# Redesigning a nanobody against a bacterial DUF86 protein

The target, a bacterial DUF86 domain-containing protein: MNSGDLQRIMHILTYCRDIESFIKRFGMDYQAFIMDRAYFNAVSMCILQIGELANGLSVEFREETKEQMQWDLIRGMRNWLAHAYTEMDENVIWETATNSIPVLLHFCKKVIAQVTNDKGL

The starting binder, a 118-residue nanobody: QVQLVEYGGGSVQAGGYLRLSCVASGSTSSINIVGWYRQAPGKERELVASITRKGGTNYADSVKGRFTISRDNAKNTVYLQMNSLKPEDTAVYYCAASRGFTGAGYYWGQGTQVTVSS

Backbone model:
Amino acid sequence: MNSGDLQRIMHILTYCRDIESFIKRFGMDYQAFIMDRAYFNAVSMCILQIGELANGLSVEFREETKEQMQWDLIRGMRNWLAHAYTEMDENVIWETATNSIPVLLHFCKKVIAQVTNDKGL
Amino acid sequence: QVQLVEYGGGSVQAGGYLRLSCVASGSTSSINIVGWYRQAPGKERELVASITRKGGTNYADSVKGRFTISRDNAKNTVYLQMNSLKPEDTAVYYCAASRGFTGAGYYWGQGTQVTVSS
Repeated sequence: MNSGDLQRIMHILTYCRDIESFIKRFGMDYQAFIMDRAYFNAVSMCILQIGELANGLSVEFREETKEQMQWDLIRGMRNWLAHAYTEMDENVIWETATNSIPVLLHFCKKVIAQVTNDKGL
Repeated sequence: QVQLVEYGGGSVQAGGYLRLSCVASGSTSSINIVGWYRQAPGKERELVASITRKGGTNYADSVKGRFTISRDNAKNTVYLQMNSLKPEDTAVYYCAASRGFTGAGYYWGQGTQVTVSS
């Protein structure tokens, strides 16, 4: 993967950690999530940024890693939040934040660790 | 465990119409979003339209005004009505279903071919 892909993966990881931090701060509770616009909007903005960053990954990187990450679904996610945010069900964002993001976070950590190990660091 | 089967693909002339069906079976109560994706030869698979459990919809710019996504919860079926078809709509169309946008709990159908001849 190229250096631009690594930078995007590092930024994706940061947003995943931000989502994790928001869940700890505001509570792992769906009712709290839909009742608090700050909570909902903070998580939603992170997910949008993740989608933008995923859209910027090289085609080569996405093809090489397609068995581990559903990039076409993630790119569809970005389309929703960029173009149809007001149509979005809160439960879709919640499920993404609580079930999808942990998988993506783990993937990003593995990619970064592999690059670090390959460089002998 | 969820299985998705697409129906309704085929060949049609430009300006024509088709209706695709995505029928879900199995443990469908956890599915919150269903989308239609398409992949033309030599291109990445792209979102066409999607619909949420509450009925919110999203469309790719290239299909707005021509395609309509809808659902029948009693039949566990999501439809894609495709009108004013163009040759560039030629692709394999896939149904995807999931709890959130990605990660754990997603399913893909096997795909159905749509061919639009000029």

The site is mostly helical. The binder's CDR3 loop lies against target L73, I74, M77 and T96, CDR2 covers target W80 and the loop at D89, and the framework forms salt bridges with target R62, D72 and R75. Numbering is sequential along each chain and follows no antibody scheme.

All structures and binding changes here are computed rather than measured. Each variant makes replacements in the parent, the best binder so far.

## 1. N58D and T102V

Problem: Are N58D in CDR2 and T102V in CDR3 worth making?

Solution: Probably not; binding is predicted to fall sharply. Binder N58 hydrogen-bonds to target N79 and rests against W80 and A84, whereas aspartate holds only W80, bonding to its backbone. Valine at 102 keeps target I74 and adds packing against S100 and L104. Either replacement could be responsible, and the parent stays.

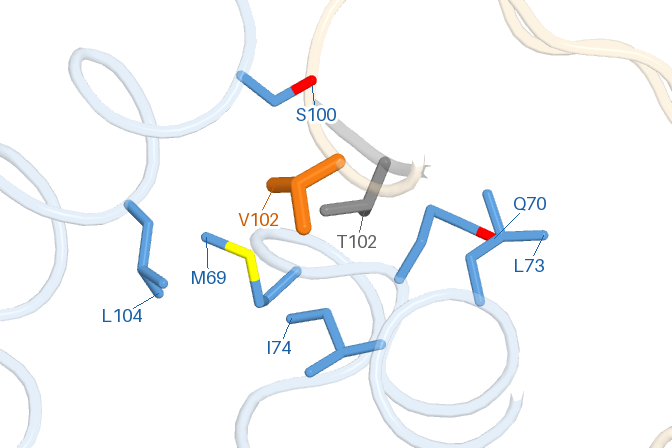
T102V near target I74, S100 and L104, with the old side chain gray, the new one orange and target residues blue. Each close-up shows one of several predicted models, with close polar atoms joined by dashes; a bond that most other predictions lack is treated as absent in the text.

## 2. N58V and Y106S

Problem: Would N58V with Y106S, in CDR3, bind any differently from the parent?

Solution: Yes, more strongly, by prediction. Valine gives up the hydrogen bond to target N79 but lies against N79, W80 and A84, a patch that may suit a nonpolar side chain. Serine loses the tyrosine's packing with target Q70 and L73 and its bond to Q70. The two effects cannot be separated, and both replacements carry forward.

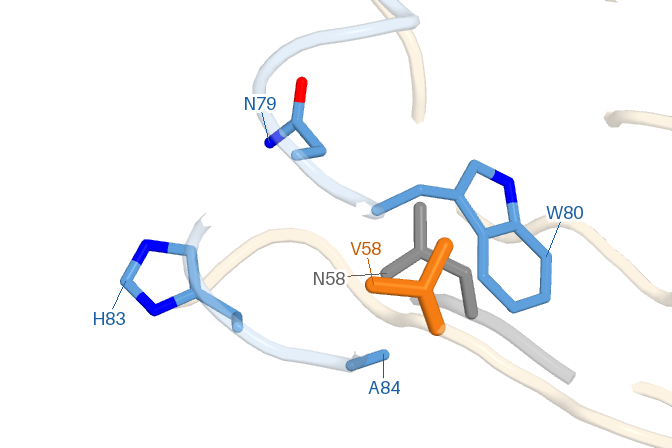
N58V beside target N79, W80, H83 and A84.

## 3. R53H and K54R

Problem: Does the CDR2 pair R53H and K54R favour binding or disfavour it?

Solution: Neither, the prediction suggests. Binder position 53 only grazes target D89 with either side chain. Arginine at 54 preserves the lysine's positive charge, its contact with target D89 and its salt bridge to E90. The parent is retained.

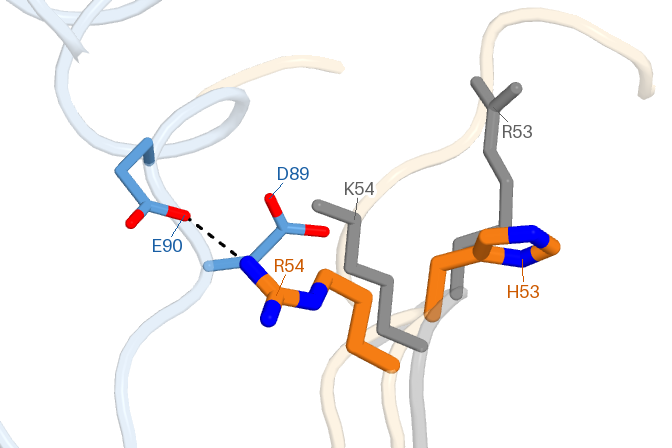
R53H and K54R beside target D89 and E90.

## 4. A104P

Problem: Is A104P, in CDR3, good or bad for binding?

Solution: Good, as modelled. Alanine has no lasting contact with the target, while proline settles against target V103. The new nonpolar contact may explain the gain, and proline's ring may also steady the loop. A104P joins the parent.

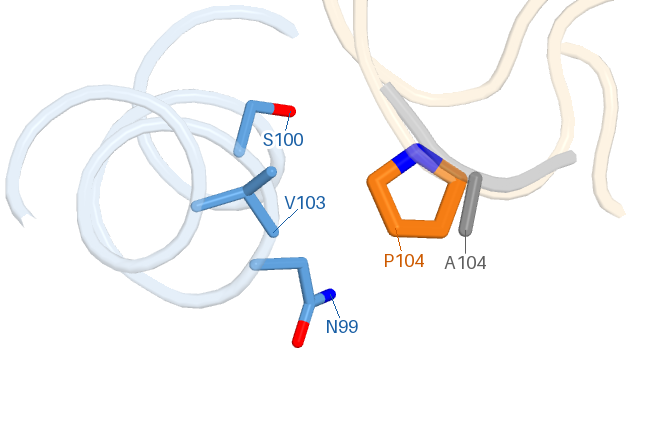
A104P with target N99, S100 and V103.

## 5. G100Y and S106T

Problem: With G100Y and S106T in CDR3, would you expect a stronger or weaker binder?

Solution: Much weaker, by prediction. In the parent, binder G100 skims target V92, E95 and T96, and binder S106 skims Q70 and L73. The variant cannot be placed reliably on the target, so its contacts are unknown. Tyrosine may be too bulky for the glycine's place. Neither replacement is kept.

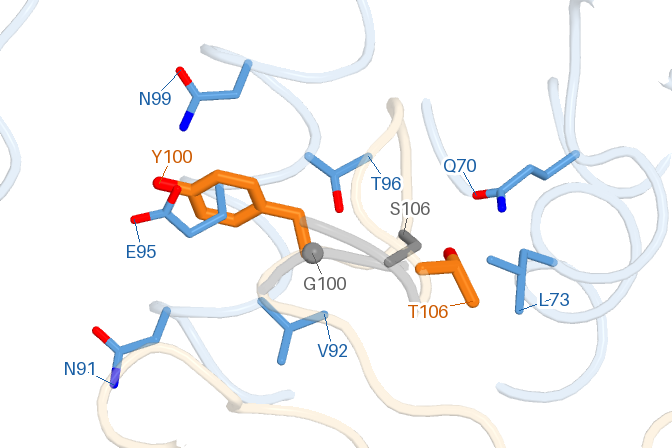
G100Y and S106T laid onto the parent's pose, near target Q70, L73, V92, E95 and T96.

## 6. R53L and G100S

Problem: Is it worth trying R53L together with G100S?

Solution: Probably not; weaker binding is expected. Leucine, like arginine, hardly reaches target D89. The new serine meets target E95 and T96 and hydrogen-bonds to target S100, but binder F101 loses target I47 and binder T102 loses target L73. A side chain at 100 may displace its neighbours, although R53L could contribute. The parent stands.

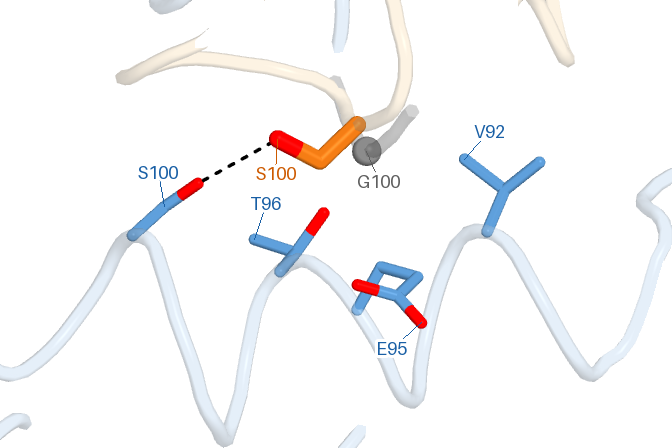
G100S among target V92, E95, T96 and S100.

## 7. R53Y and S106K

Problem: Would R53Y and S106K change how well the binder holds the target?

Solution: Yes, it is predicted to bind more weakly. Tyrosine stays at the fringe of target D89, and lysine firms up a marginal contact with target L73. Elsewhere, backbone hydrogen bonds with target R75, E87 and D89 disappear. Those losses may explain the decline, but cannot be assigned to one replacement. Both are dropped.

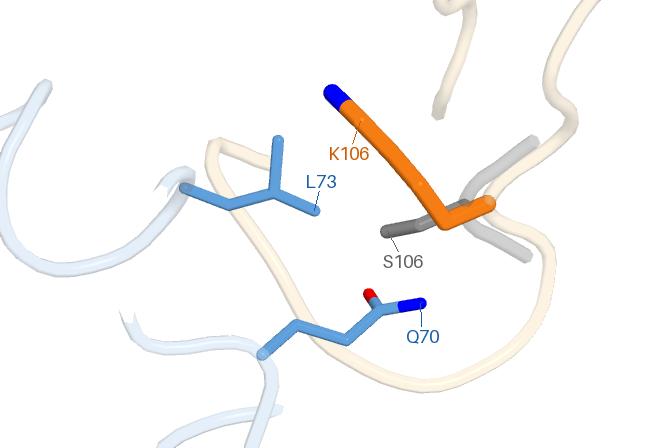
S106K next to target Q70 and L73.

## 8. R53K

Problem: Does R53K alone favour or disfavour binding?

Solution: Neither, it seems; computed binding is about the same. Lysine keeps the positive charge and the faint contact with target D89. Binder K54 loses its backbone hydrogen bond to that residue at no evident cost. The parent is unchanged.

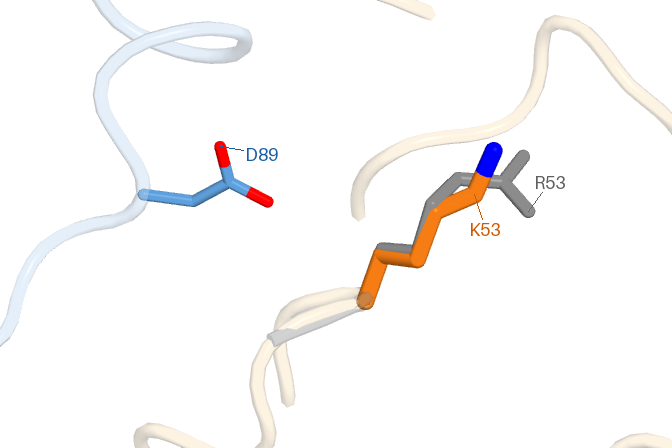
R53K beside target D89.

## 9. K54R and G100T

Problem: Good or bad for binding: K54R with G100T?

Solution: Bad, with a large predicted loss. Arginine maintains the salt bridge to target E90. Threonine adds contacts with target E95, T96 and S100, but binder R99, F101 and T102 lose their packing against target E95, I47 and L73, respectively. Since K54R is tolerated in variant 3, replacing the glycine is the likelier cause. The parent stays.

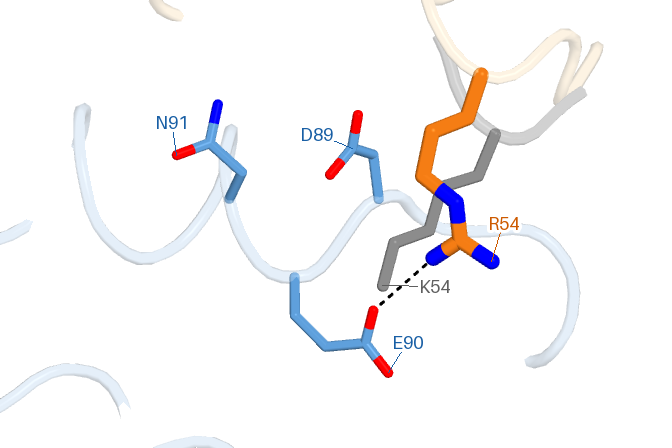
K54R with target D89, E90 and N91.

## 10. T57Y and F101N

Problem: Would T57Y in CDR2 and F101N in CDR3 make a stronger or weaker binder?

Solution: Far weaker, as computed. In the parent, binder T57 makes a backbone hydrogen bond with target E87, and binder F101 nestles among target I47, M77, W80, V92, I93 and T96. The variant yields no dependable structure of the complex. A small, polar asparagine probably suits that greasy pocket poorly, though T57Y may also matter. Neither carries forward.

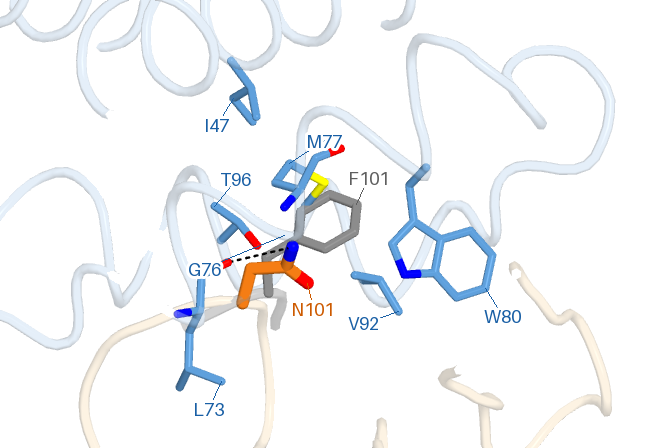
F101N among target I47, M77, W80, V92 and T96.

## 11. V58D and T102V

Problem: Consider V58D with T102V. Is the pair worth it?

Solution: Probably not; a steep drop in binding is predicted. Binder V58 lies against target N79, W80 and H83, whereas aspartate only brushes N79. Valine at 102 trades target L73 for packing with M69, S100 and V103. A charge beside target W80 may be costly, but as in variant 1, the aspartate is never tested apart from T102V. The parent remains.

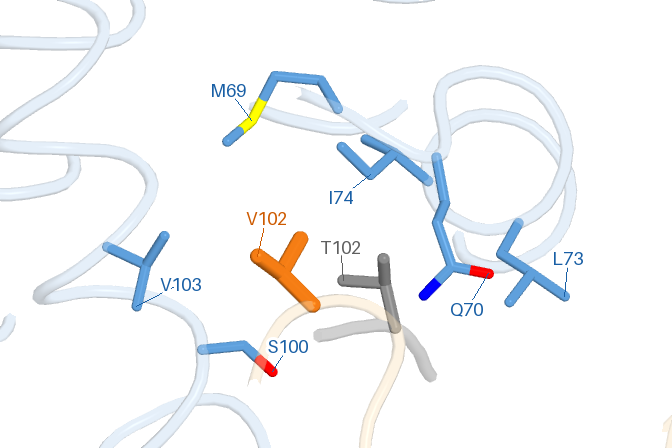
T102V near target M69, L73, I74, S100 and V103.

## 12. T57V and F101R

Problem: Would a variant with T57V and F101R bind any differently?

Solution: Yes, far more weakly, the prediction says. No trustworthy placement emerges, so the fate of the backbone bond from binder position 57 to target E87 is unknown. Arginine is large, but it brings a charge to the nonpolar pocket that binder F101 fills, a plausible reason for the loss. The pair is set aside.

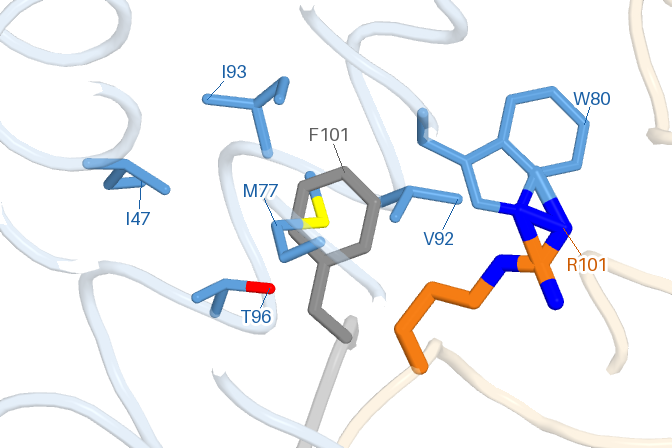
F101R among target I47, M77, W80, V92, I93 and T96.

## 13. S98L and T102F

Problem: Do S98L and T102F, both in CDR3, favour binding or disfavour it?

Solution: They favour it, as modelled. Binder S98 has no consistent partner, while leucine reaches target L73. Phenylalanine keeps the threonine's contacts with target L73 and I74 and its backbone bond to S100, and extends across M69, M77, T96, S100 and L104. Together they appear to cover this largely nonpolar surface more fully. Both enter the parent.

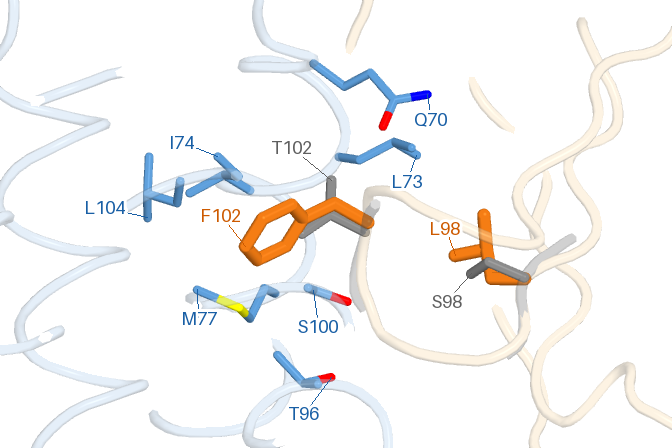
S98L and T102F with target L73, I74, M77, T96, S100 and L104.

## 14. F102V and S106D

Problem: Are F102V and S106D good or bad for binding?

Solution: Bad, by a wide predicted margin. Valine retains target M69, I74 and S100 but loses L73, M77, T96 and L104. Aspartate at 106 scarcely meets target Q70. The space vacated by the ring is a likely cause, though the added charge may contribute. The parent is kept.

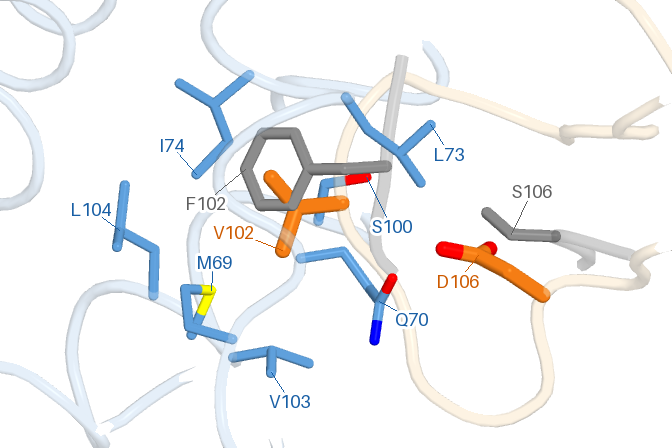
F102V and S106D near target M69, Q70, L73, I74, S100 and L104.

## 15. G100D and F102N

Problem: If G100D and F102N were made, would the binder be stronger or weaker?

Solution: Much weaker, according to the computation. Aspartate presses against target E95 and T96 and bonds to target S100, but it places like charges together at E95. Asparagine gains a hydrogen bond to the backbone of target S100 while losing most of the ring's nonpolar contacts. The new polar bonds apparently cannot compensate, and neither replacement stays.

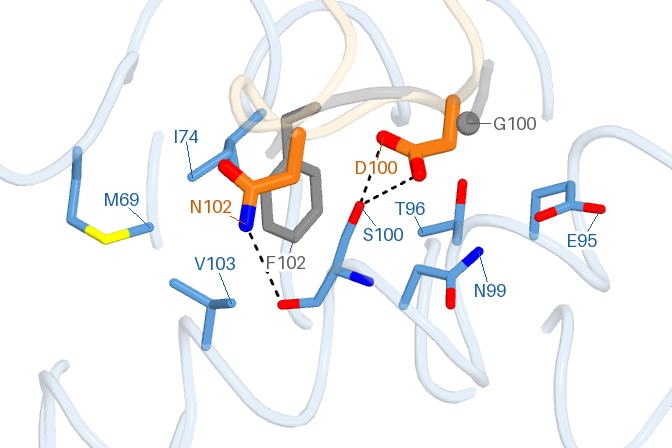
G100D and F102N with target M69, I74, E95, T96 and S100.

## 16. R99M and F102L

Problem: Would R99M and F102L in CDR3 be worthwhile?

Solution: Probably not; binding is expected to fall greatly. Methionine cannot form the arginine's salt bridge with target E95 and makes only glancing contacts. Leucine holds just target I74 and S100 from the phenylalanine's broad footprint. Either loss could matter, and the parent stands.

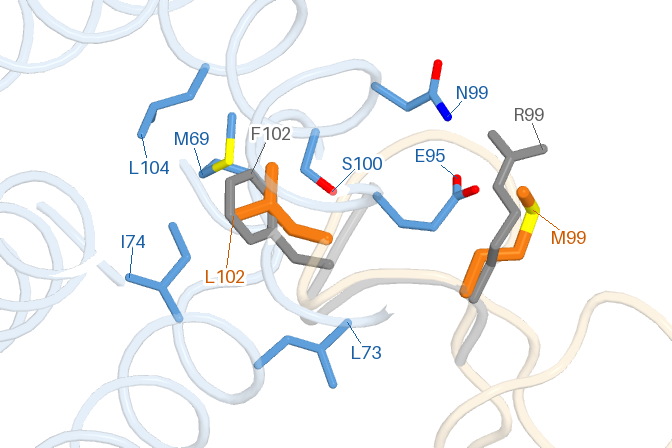
R99M and F102L near target L73, I74, E95, N99 and S100.

## 17. F102L

Problem: Would F102L alone leave binding any different from the parent's?

Solution: Yes, far weaker, by prediction. Leucine keeps target M69, I74 and S100 but misses L73, M77, T96 and L104, and neighbouring binder F101 loses target L81 and I93. This variant isolates position 102 and suggests that being nonpolar is not enough: the ring's size and shape seem to matter. F102 stays.

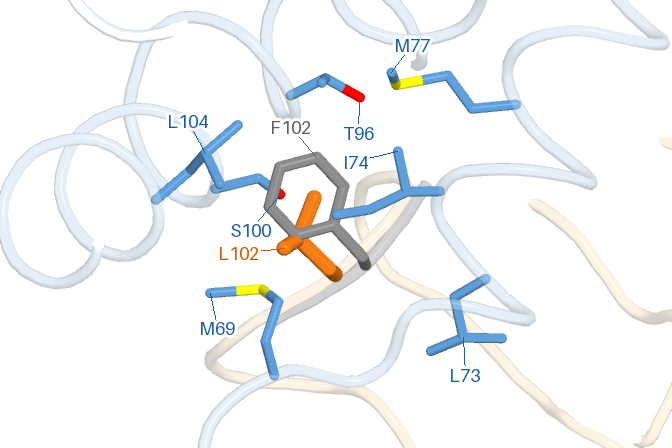
F102L among target M69, L73, I74, M77, T96, S100 and L104.

## The resulting design

The best design is variant 13, which carries N58V, S98L, T102F, A104P and Y106S. It is predicted to bind far better than the start, with a confidently modelled interface.

Its sequence: QVQLVEYGGGSVQAGGYLRLSCVASGSTSSINIVGWYRQAPGKERELVASITRKGGTVYADSVKGRFTISRDNAKNTVYLQMNSLKPEDTAVYYCAALRGFFGPGSYWGQGTQVTVSS

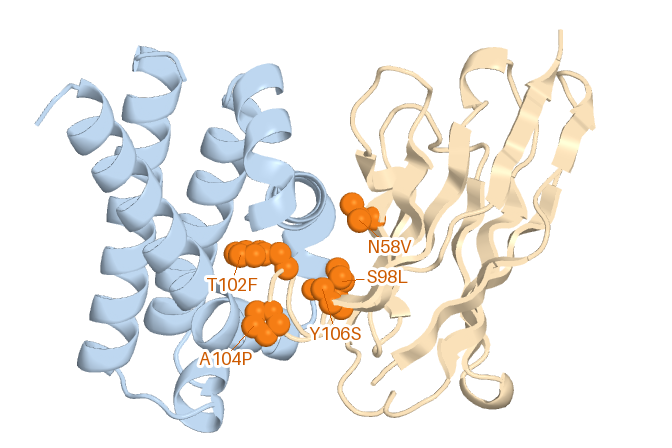
The whole final complex, with the target pale blue, the binder pale orange and side chains that differ from the start as orange spheres.

## What this target wants from a binder

The predictions favour adjacent aromatic rings in CDR3. Binder F101 fills the pocket around target M77, W80 and V92, while binder F102 spans the surface from target M69 and I74 to L104. Beside them, proline at binder 104 helps, probably by meeting target V103. Leucine at binder 98, against target L73, and valine at binder 58, against target W80, also fit, though each arrives with a second replacement.

The favoured design retains salt bridges from binder E44 to target R62 and R75, and from binder R45, K54 and R99 to target D72, E90 and E95, respectively. Conservative replacements at binder 53 and 54 make little predicted difference.

The clearest thing to avoid is a smaller side chain at binder 102. Paired replacements also argue against a polar or charged residue at 101, aspartate at 58, and replacing the glycine at 100, where every alternative tried accompanies weaker predicted binding, even when it adds a hydrogen bond.